A minibinder against a PemK/MazF family toxin

The target was a PemK/MazF family toxin from a type II toxin-antitoxin system of a Spirochaetaceae bacterium. Its site was mostly strands and loops, where exposed hydrophobic side chains lay among arginines and lysines.

Target sequence: MSYEPGEIVEVPFPFVERPIQKVRPALVLSSPAFTQDSGVVVLAMITSARRSSWTSDVNIADWGEAGLRAPSVIRWKVFSIDVDLILNRRGALSPADQKQTSAGFCRCFAAYTAG

Starting binder, 75 residues: SREEAVLAFMSKAYDQLWDIYMDSRTLDEMMRKMNAAIARLTAEARAEGFSDAEVEEIRQFMESSRAGFRRIMQQ

Structure prediction before any mutation:
Amino acid sequence: MSYEPGEIVEVPFPFVERPIQKVRPALVLSSPAFTQDSGVVVLAMITSARRSSWTSDVNIADWGEAGLRAPSVIRWKVFSIDVDLILNRRGALSPADQKQTSAGFCRCFAAYTAG
Amino acid sequence: SREEAVLAFMSKAYDQLWDIYMDSRTLDEMMRKMNAAIARLTAEARAEGFSDAEVEEIRQFMESSRAGFRRIMQQ
């Protein structure tokens, strides 16, 4: 499977499958080329905007367009999983939200960004 | 049903552990808070009248969940 940065996917988190499996939305950060090479996808957590307590959280303004069911934020709790653990595609960030997310990423990871 | 009650409790417990994971800044903070939550939720399960076997099943589920959150936090 190939996943593009800015896509929103469902993952089993924290990868516990039985006796219940909770699924959580997450934002794809990694390129398809990286995933093809490594078998790994790099993700950021998405959580409810009501729980937004980190100054670095990025608001998702167009959450409905993105396939989310409620106002949500991106939290820079970054993690990686085997690509085969992704359960479903849910949507993608709008162009405006992608721009804000890129800005938030650069603020958090400035030493390793082109800008 | 009884099975539904156990699963509902596990779902509630998972959500509390999720909240701790999302809000914690360090592994030590997360583990301390999750250990306390597991102890409290185990006592709650007993108070709600779950059998010893059901309480142990719930406790093992919470411990498995905590191990999963720990693995993710350590990435």

All structures and binding effects described here were computed, and none was measured.

In the starting model, the binder's first helix ran from target Pro19 and Ile20, across Phe13 and Met45, to Arg51 and Arg75. Its third helix added contacts around target Phe13, Pro14 and Phe15. Each design was made from the best design so far and judged against it, and swaps were carried forward only where stated.

Design 1. Asp15→Trp and Asp19→Leu replaced two acids on the binder's first helix, the former salt-bridged to target Lys22 and Arg24, the latter to target Arg51. Predicted binding after these swaps was sharply reduced, and the binder could not be placed reliably. Trading charge partners for hydrophobic groups probably suited this basic surface poorly, though the two swaps could not be judged separately.

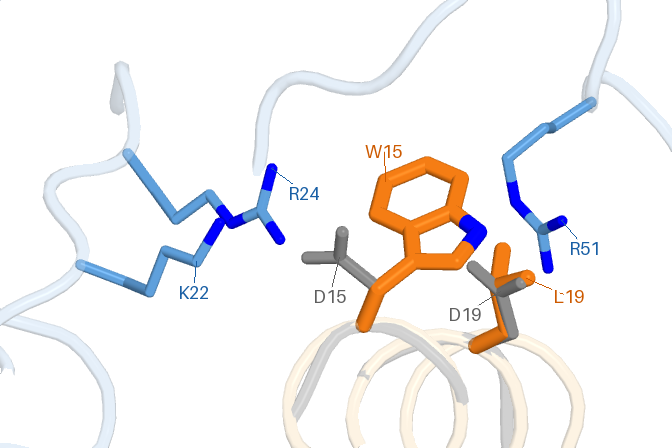
Asp15→Trp and Asp19→Leu are laid onto the earlier design's pose, with old side chains in gray, new ones in orange, and target Lys22, Arg24 and Arg51 in blue. The close-ups each come from a single predicted structure, whose polar contacts are dashed; the text counts only contacts that most of the models share.

Design 2. Asp23→Met changed a first-helix acid that bridged target Arg51 and Arg75, while Phe69→Met changed a third-helix ring resting on target Phe13 and Pro14. Binding dropped steeply in the model, which gave no dependable arrangement of the complex. Methionine offers neither a charge nor a flat aromatic face, and either loss may have mattered.

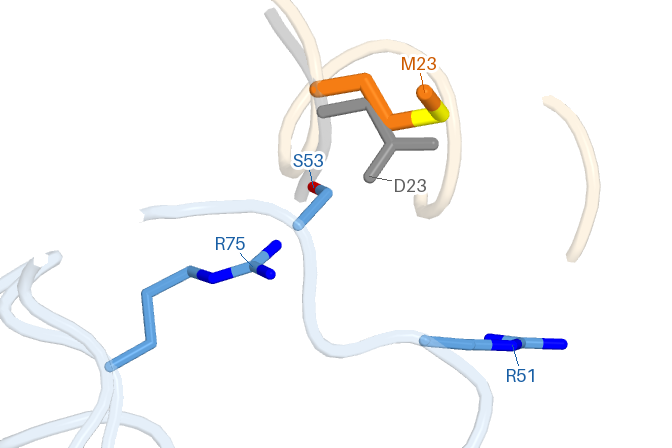
Asp23→Met is shown with target Arg51, Ser53 and Arg75.

Design 3. Trp18→Tyr altered the first-helix residue lying against target Phe13, Arg24 and Met45. With tyrosine in place, predicted binding rose, and the swap was kept. Tyr18 held the same partners, and binder Ile72 gained a contact with target Pro14. The smaller ring may have let the binder settle more closely while still covering the patch.

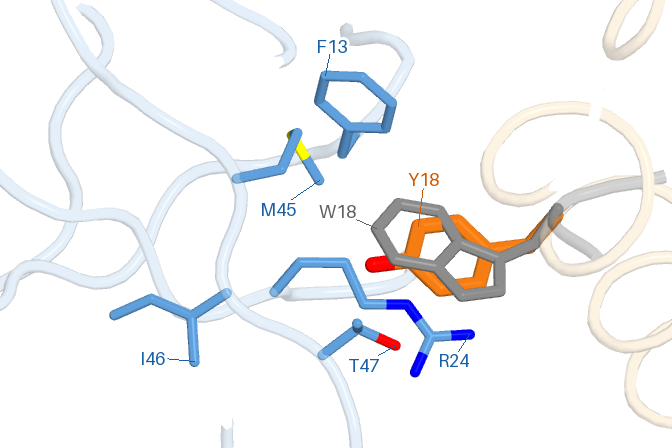
Trp18→Tyr is shown with target Phe13, Arg24 and Met45.

Design 4. Met22→Glu put an acid near the end of the first helix, where methionine touched target Met45, Thr47 and Arg75 and made a backbone hydrogen bond to that arginine. Modelled binding got much worse. Yet Glu22 kept most of those contacts, adding a hydrogen bond to target Thr47 and a salt bridge to Arg51. Elsewhere, binder Tyr21 reached target Met45, and binder Asp15 lost its bridge to target Arg24. These contacts did not readily explain so large a drop.

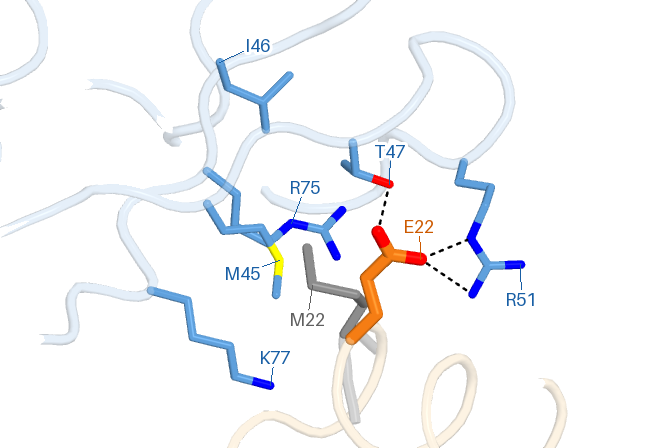
Met22→Glu is shown with target Met45, Thr47, Arg51 and Arg75.

Design 5. Ser11→Arg and Tyr14→Leu both sat on the first helix. The serine had hydrogen-bonded to target Lys22, and the tyrosine had touched target Phe13, Pro14 and Lys22 while bonding to the Phe13 backbone. Predicted binding after the pair improved, and both were carried forward. Arg11 now lay against target Ile20, and Leu14 against target Ile20, Gln21 and Lys22. Binder Tyr18 and Tyr21 picked up target Lys22 and Met45, respectively. Better nonpolar packing may have outweighed the lost hydrogen bonds and the bridge from binder Asp15 to target Arg24, which broke here too. Neither swap could take sole credit.

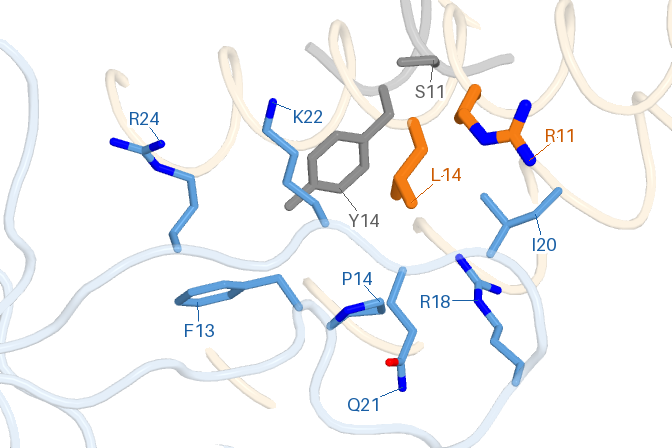
Ser11→Arg and Tyr14→Leu are shown with target Phe13, Ile20, Gln21 and Lys22.

Design 6. Tyr18→Leu removed the ring covering target Phe13, Lys22, Arg24 and Met45, and Ser65→Gln lengthened a third-helix residue hydrogen-bonded to target Arg18. In the model, binding dropped a long way. Leu18 no longer reached target Met45, Gln65 exchanged the hydrogen bond for contact with target Pro14, and binder Leu14 came off target Ile20. Leucine may have been too short to stand in for the ring, though the lost bond could also have contributed.

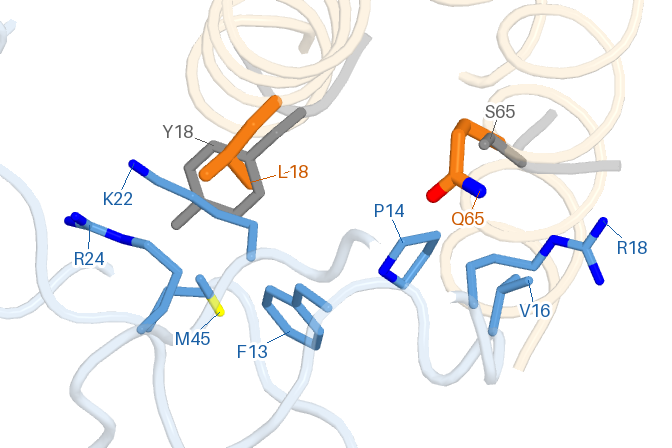
Tyr18→Leu and Ser65→Gln are shown with target Phe13, Pro14, Arg18 and Met45.

Design 7. Asp19→Gly took away a salt bridge to target Arg51, and Met22→Phe put a ring where methionine met target Met45 and Thr47. With both in place, predicted binding fell heavily, leaving no trustworthy pose. Glycine tends to loosen a helix, and rigid phenylalanine may not have fitted where a flexible chain did.

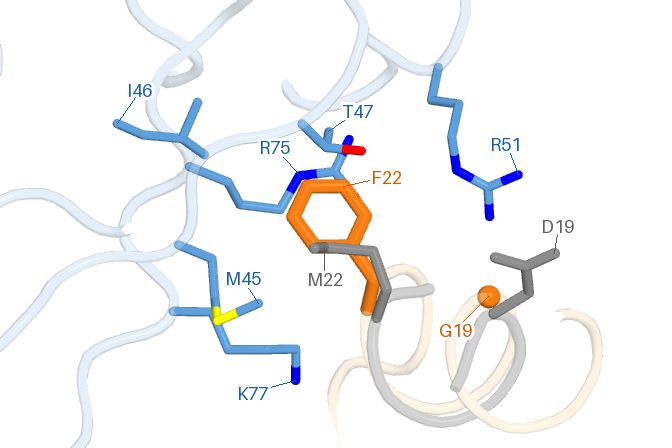
Asp19→Gly and Met22→Phe are shown with target Met45, Thr47 and Arg51.

Design 8. Asp23→Ser removed the acid paired with target Arg51 and Arg75, while Met73→Phe changed a third-helix residue that only grazed target Lys77. Computed binding got far worse, and the binder's position became uncertain. This echoed design 2, suggesting that the charge of binder Asp23 mattered, although a second swap was present each time.

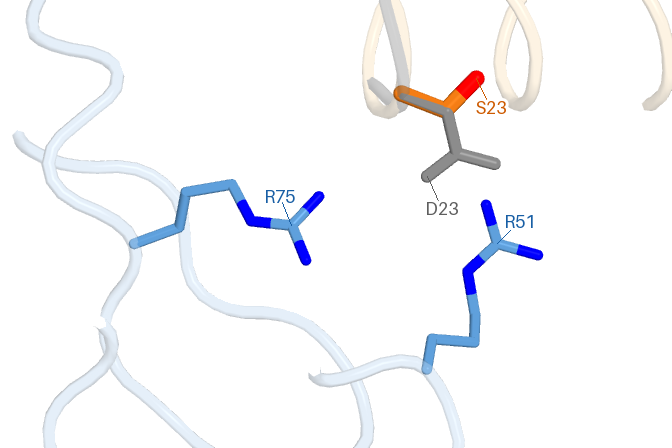
Asp23→Ser is laid onto the earlier design's pose beside target Arg51 and Arg75.

Design 9. Arg25→Leu changed a binder loop residue resting on target Trp54, and Gly68→Trp enlarged a third-helix position just within reach of target Pro14. Predicted binding afterwards was greatly reduced. Leu25 still met target Trp54 and Trp68 lay on target Pro14, but binder Ile72 lost that proline and binder Tyr21 lost target Met45. The bulky indole may have disturbed the existing fit.

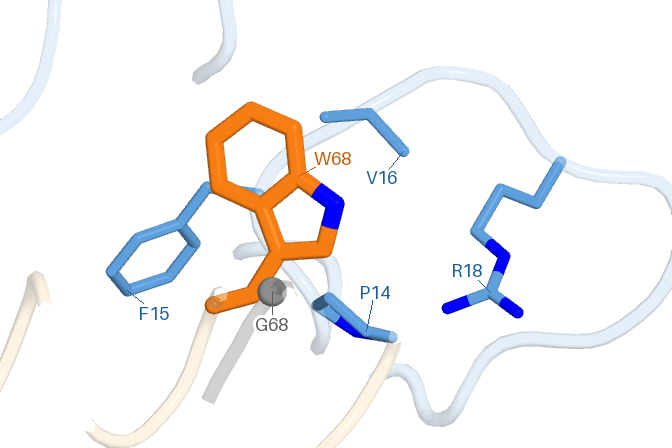
Gly68→Trp is shown with target Pro14, Phe15, Val16 and Arg18.

Design 10. Gln75→Tyr changed the binder's last residue, which leaned on target Phe79 and hydrogen-bonded to the backbone of Ser80. Binding dropped sharply, according to the model. The tyrosine found no stable contact with the target, so the glutamine's flexible amide had probably helped fasten this end of the binder.

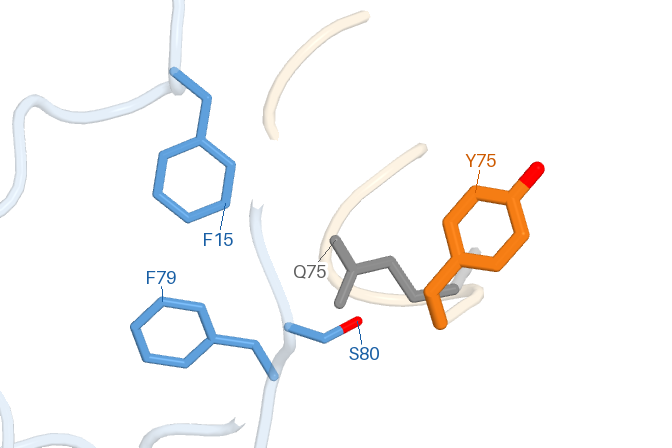
Gln75→Tyr is shown with target Phe15, Phe79 and Ser80.

Design 11. Phe61→Tyr and Met73→Ile lay on the third helix, where the phenylalanine touched target Arg18 and Ile20 and the methionine brushed target Lys77. With these in place, predicted binding fell. Tyr61 kept only target Ile20, and Ile73 had no lasting partner. Thinner packing against the target loop was one plausible cause, and isoleucine's weaker preference for helices another.

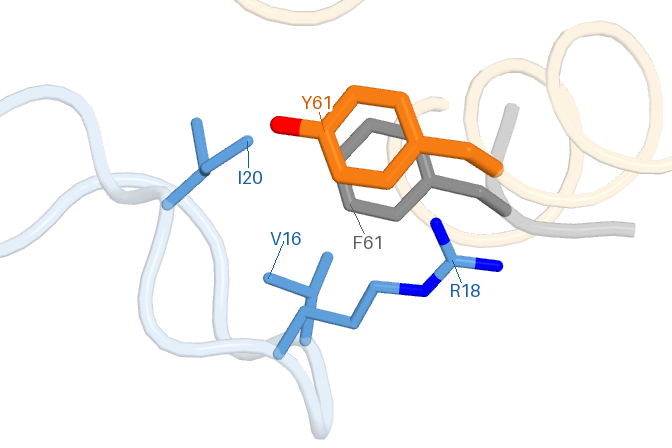
Phe61→Tyr is shown with target Val16, Arg18 and Ile20.

Design 12. Phe61→Leu removed that same ring from target Arg18 and Ile20, and Ser64→Asn changed a helix neighbor that skimmed the arginine. Here modelled binding got worse. Both new side chains made only glancing contact with the loop. The first helix's contacts also shifted, restoring the salt bridge to target Arg24 but giving up some packing on Gln21, Lys22 and Met45. Leucine probably could not fill the ring's space.

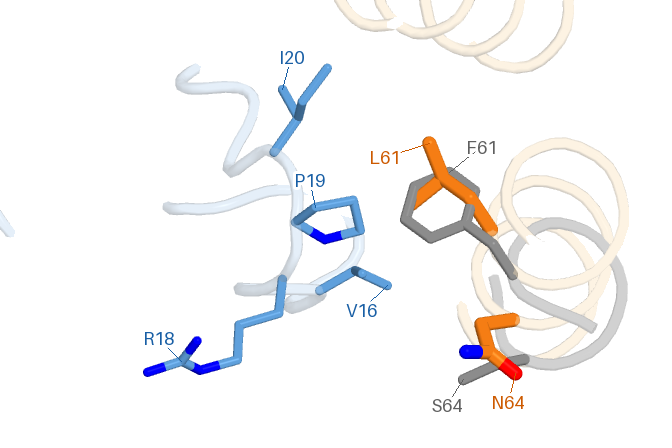
Phe61→Leu and Ser64→Asn are shown with target Val16, Arg18, Pro19 and Ile20.

Design 13. Leu14→Glu put a charge where leucine nestled against target Ile20, Gln21 and Lys22, and Gln75→Leu removed the amide beside target Phe79 and Ser80. Predicted binding after the two swaps was much reduced, with no reliable pose to inspect. Partly burying a carboxylate could have been costly, as could losing the terminal hydrogen bond.

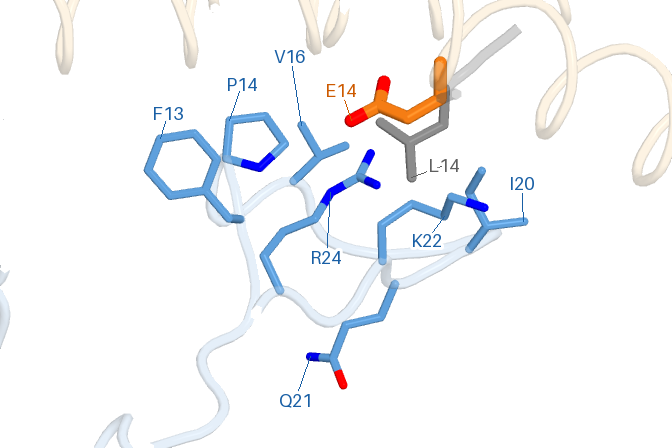
Leu14→Glu is shown with target Ile20, Gln21 and Lys22.

Design 14. Ser65→Gln, this time alone, replaced the serine bonded to target Arg18. Binding dropped in the model. Gln65 touched target Pro14 and Val16, which apparently did not repay the lost hydrogen bond. The drop was smaller than in design 6, implying that Tyr18→Leu had done harm of its own there.

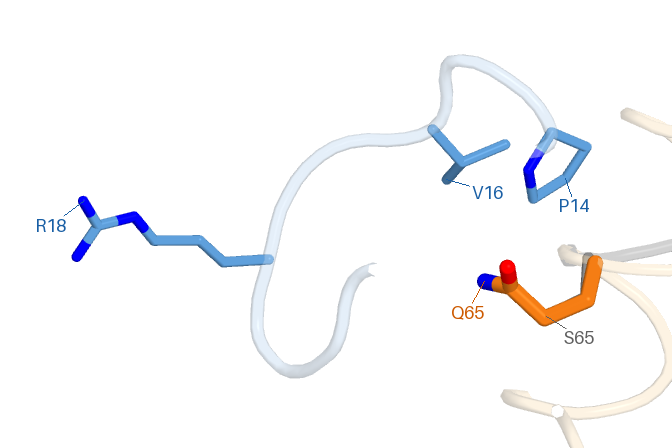
Ser65→Gln is shown with target Pro14, Val16 and Arg18.

Design 15. Leu7→Ser shortened a first-helix contact with target Ile20, and Tyr21→Arg replaced a ring further along that lay on target Phe13, Met45 and Lys77. With the pair in place, predicted binding fell steeply, and no convincing complex emerged. Both swaps removed hydrophobic surface, and the arginine may also have been repelled by target Lys77.

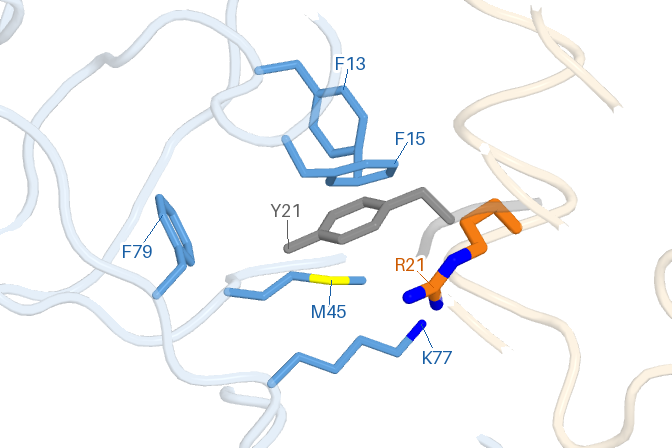
Tyr21→Arg is shown with target Phe13, Met45 and Lys77.

Design 16. Leu7→Gln changed the residue touching target Ile20, and Met22→Glu again replaced the methionine on target Met45 and Thr47. Predicted binding got better, and both swaps were kept. Gln7 stayed on target Ile20, while Glu22 preserved the packing and again bonded to target Thr47 and Arg51. Binder Gln75 gained a hydrogen bond to target Ser80, and binder Tyr18 lost target Met45. Glu22 had made the same contacts in design 4, so they could not explain the reversal. The difference may have come from Gln7, or from having Arg11 and Leu14 already in the binder.

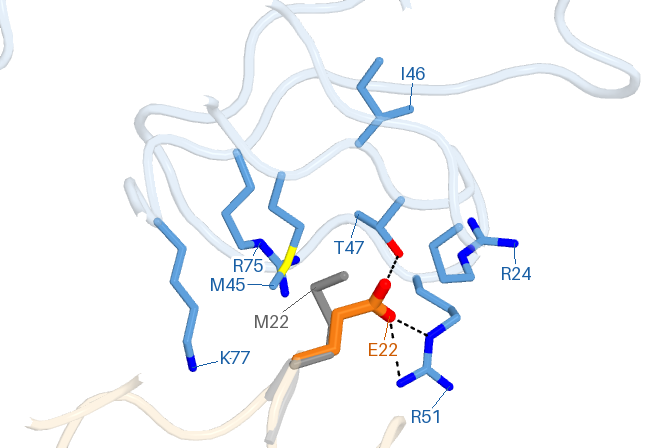
Met22→Glu is shown with target Arg24, Met45, Thr47, Arg51 and Arg75.

Design 17. Leu14→Gln and Phe61→Tyr added polar groups where the leucine met target Ile20, Gln21 and Lys22 and the phenylalanine met target Arg18 and Ile20. Computed binding afterwards was strongly reduced. Gln14 and Tyr61 hydrogen-bonded to the target backbone at Phe13 and Ile20, respectively, but the glutamine lost target Ile20 and Gln21. The new bonds probably did not offset the lost packing and the cost of shedding water.

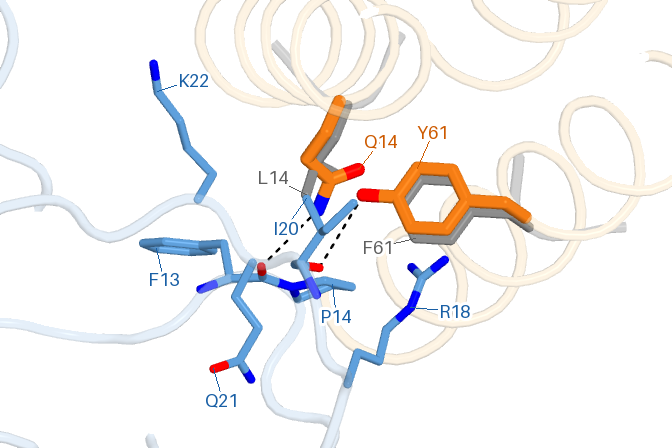
Leu14→Gln and Phe61→Tyr are shown with target Phe13, Arg18, Ile20 and Lys22.

Design 18. Ile72→Met altered the third-helix residue seated on target Phe13, Pro14 and Phe15. Modelled binding dropped. Methionine touched the same residues, so the contacts offered no explanation, though a more flexible chain may cost more to hold still.

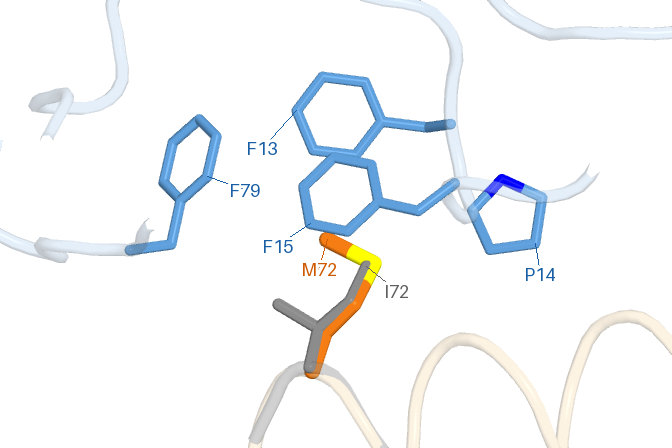
Ile72→Met is shown with target Phe13, Pro14, Phe15 and Phe79.

The best overall was design 16, carrying Leu7→Gln, Ser11→Arg, Tyr14→Leu, Trp18→Tyr and Met22→Glu. It was predicted to bind far better than the start, with a confidently modelled interface.

Final sequence: SREEAVQAFMRKALDQLYDIYEDSRTLDEMMRKMNAAIARLTAEARAEGFSDAEVEEIRQFMESSRAGFRRIMQQ

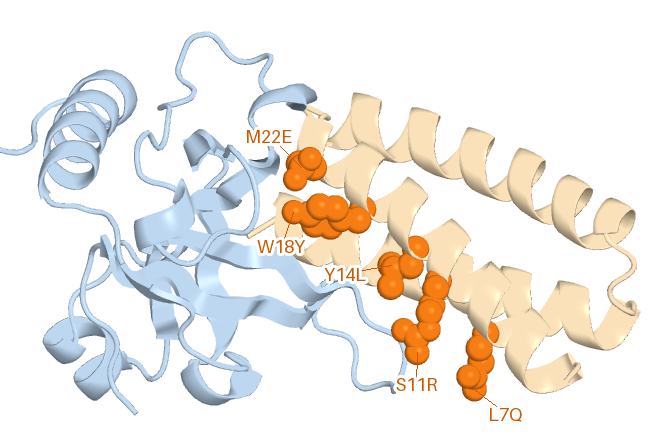
The whole final complex is shown with the target in pale blue, the binder in pale orange, and side chains that differ from the start as orange spheres.

Against this target, the predictions favored close nonpolar packing flanked by acids. Binder Tyr18, Tyr21, Phe69 and Ile72 covered the patch around target Phe13, with tyrosine preferred at position 18 and isoleucine over methionine at 72. Along the loop around target Ile20, the favored designs had leucine at binder position 14 and phenylalanine at 61. Binder Asp15, Asp19 and Asp23 met the charges of target Lys22, Arg51 and Arg75, while binder Ser65 and Gln75 supplied hydrogen bonds to target Arg18 and Ser80. Glutamate at binder position 22 was favored only in the company of Gln7, Arg11 and Leu14.

The predictions disfavored replacing binder Ser65 or Gln75. On the weaker evidence of paired swaps, they also disfavored removing those aspartates, putting glutamate or glutamine at 14, arginine at 21, or a bulky ring at 68. Added hydrogen bonds and salt bridges were not enough by themselves to ensure better predicted binding.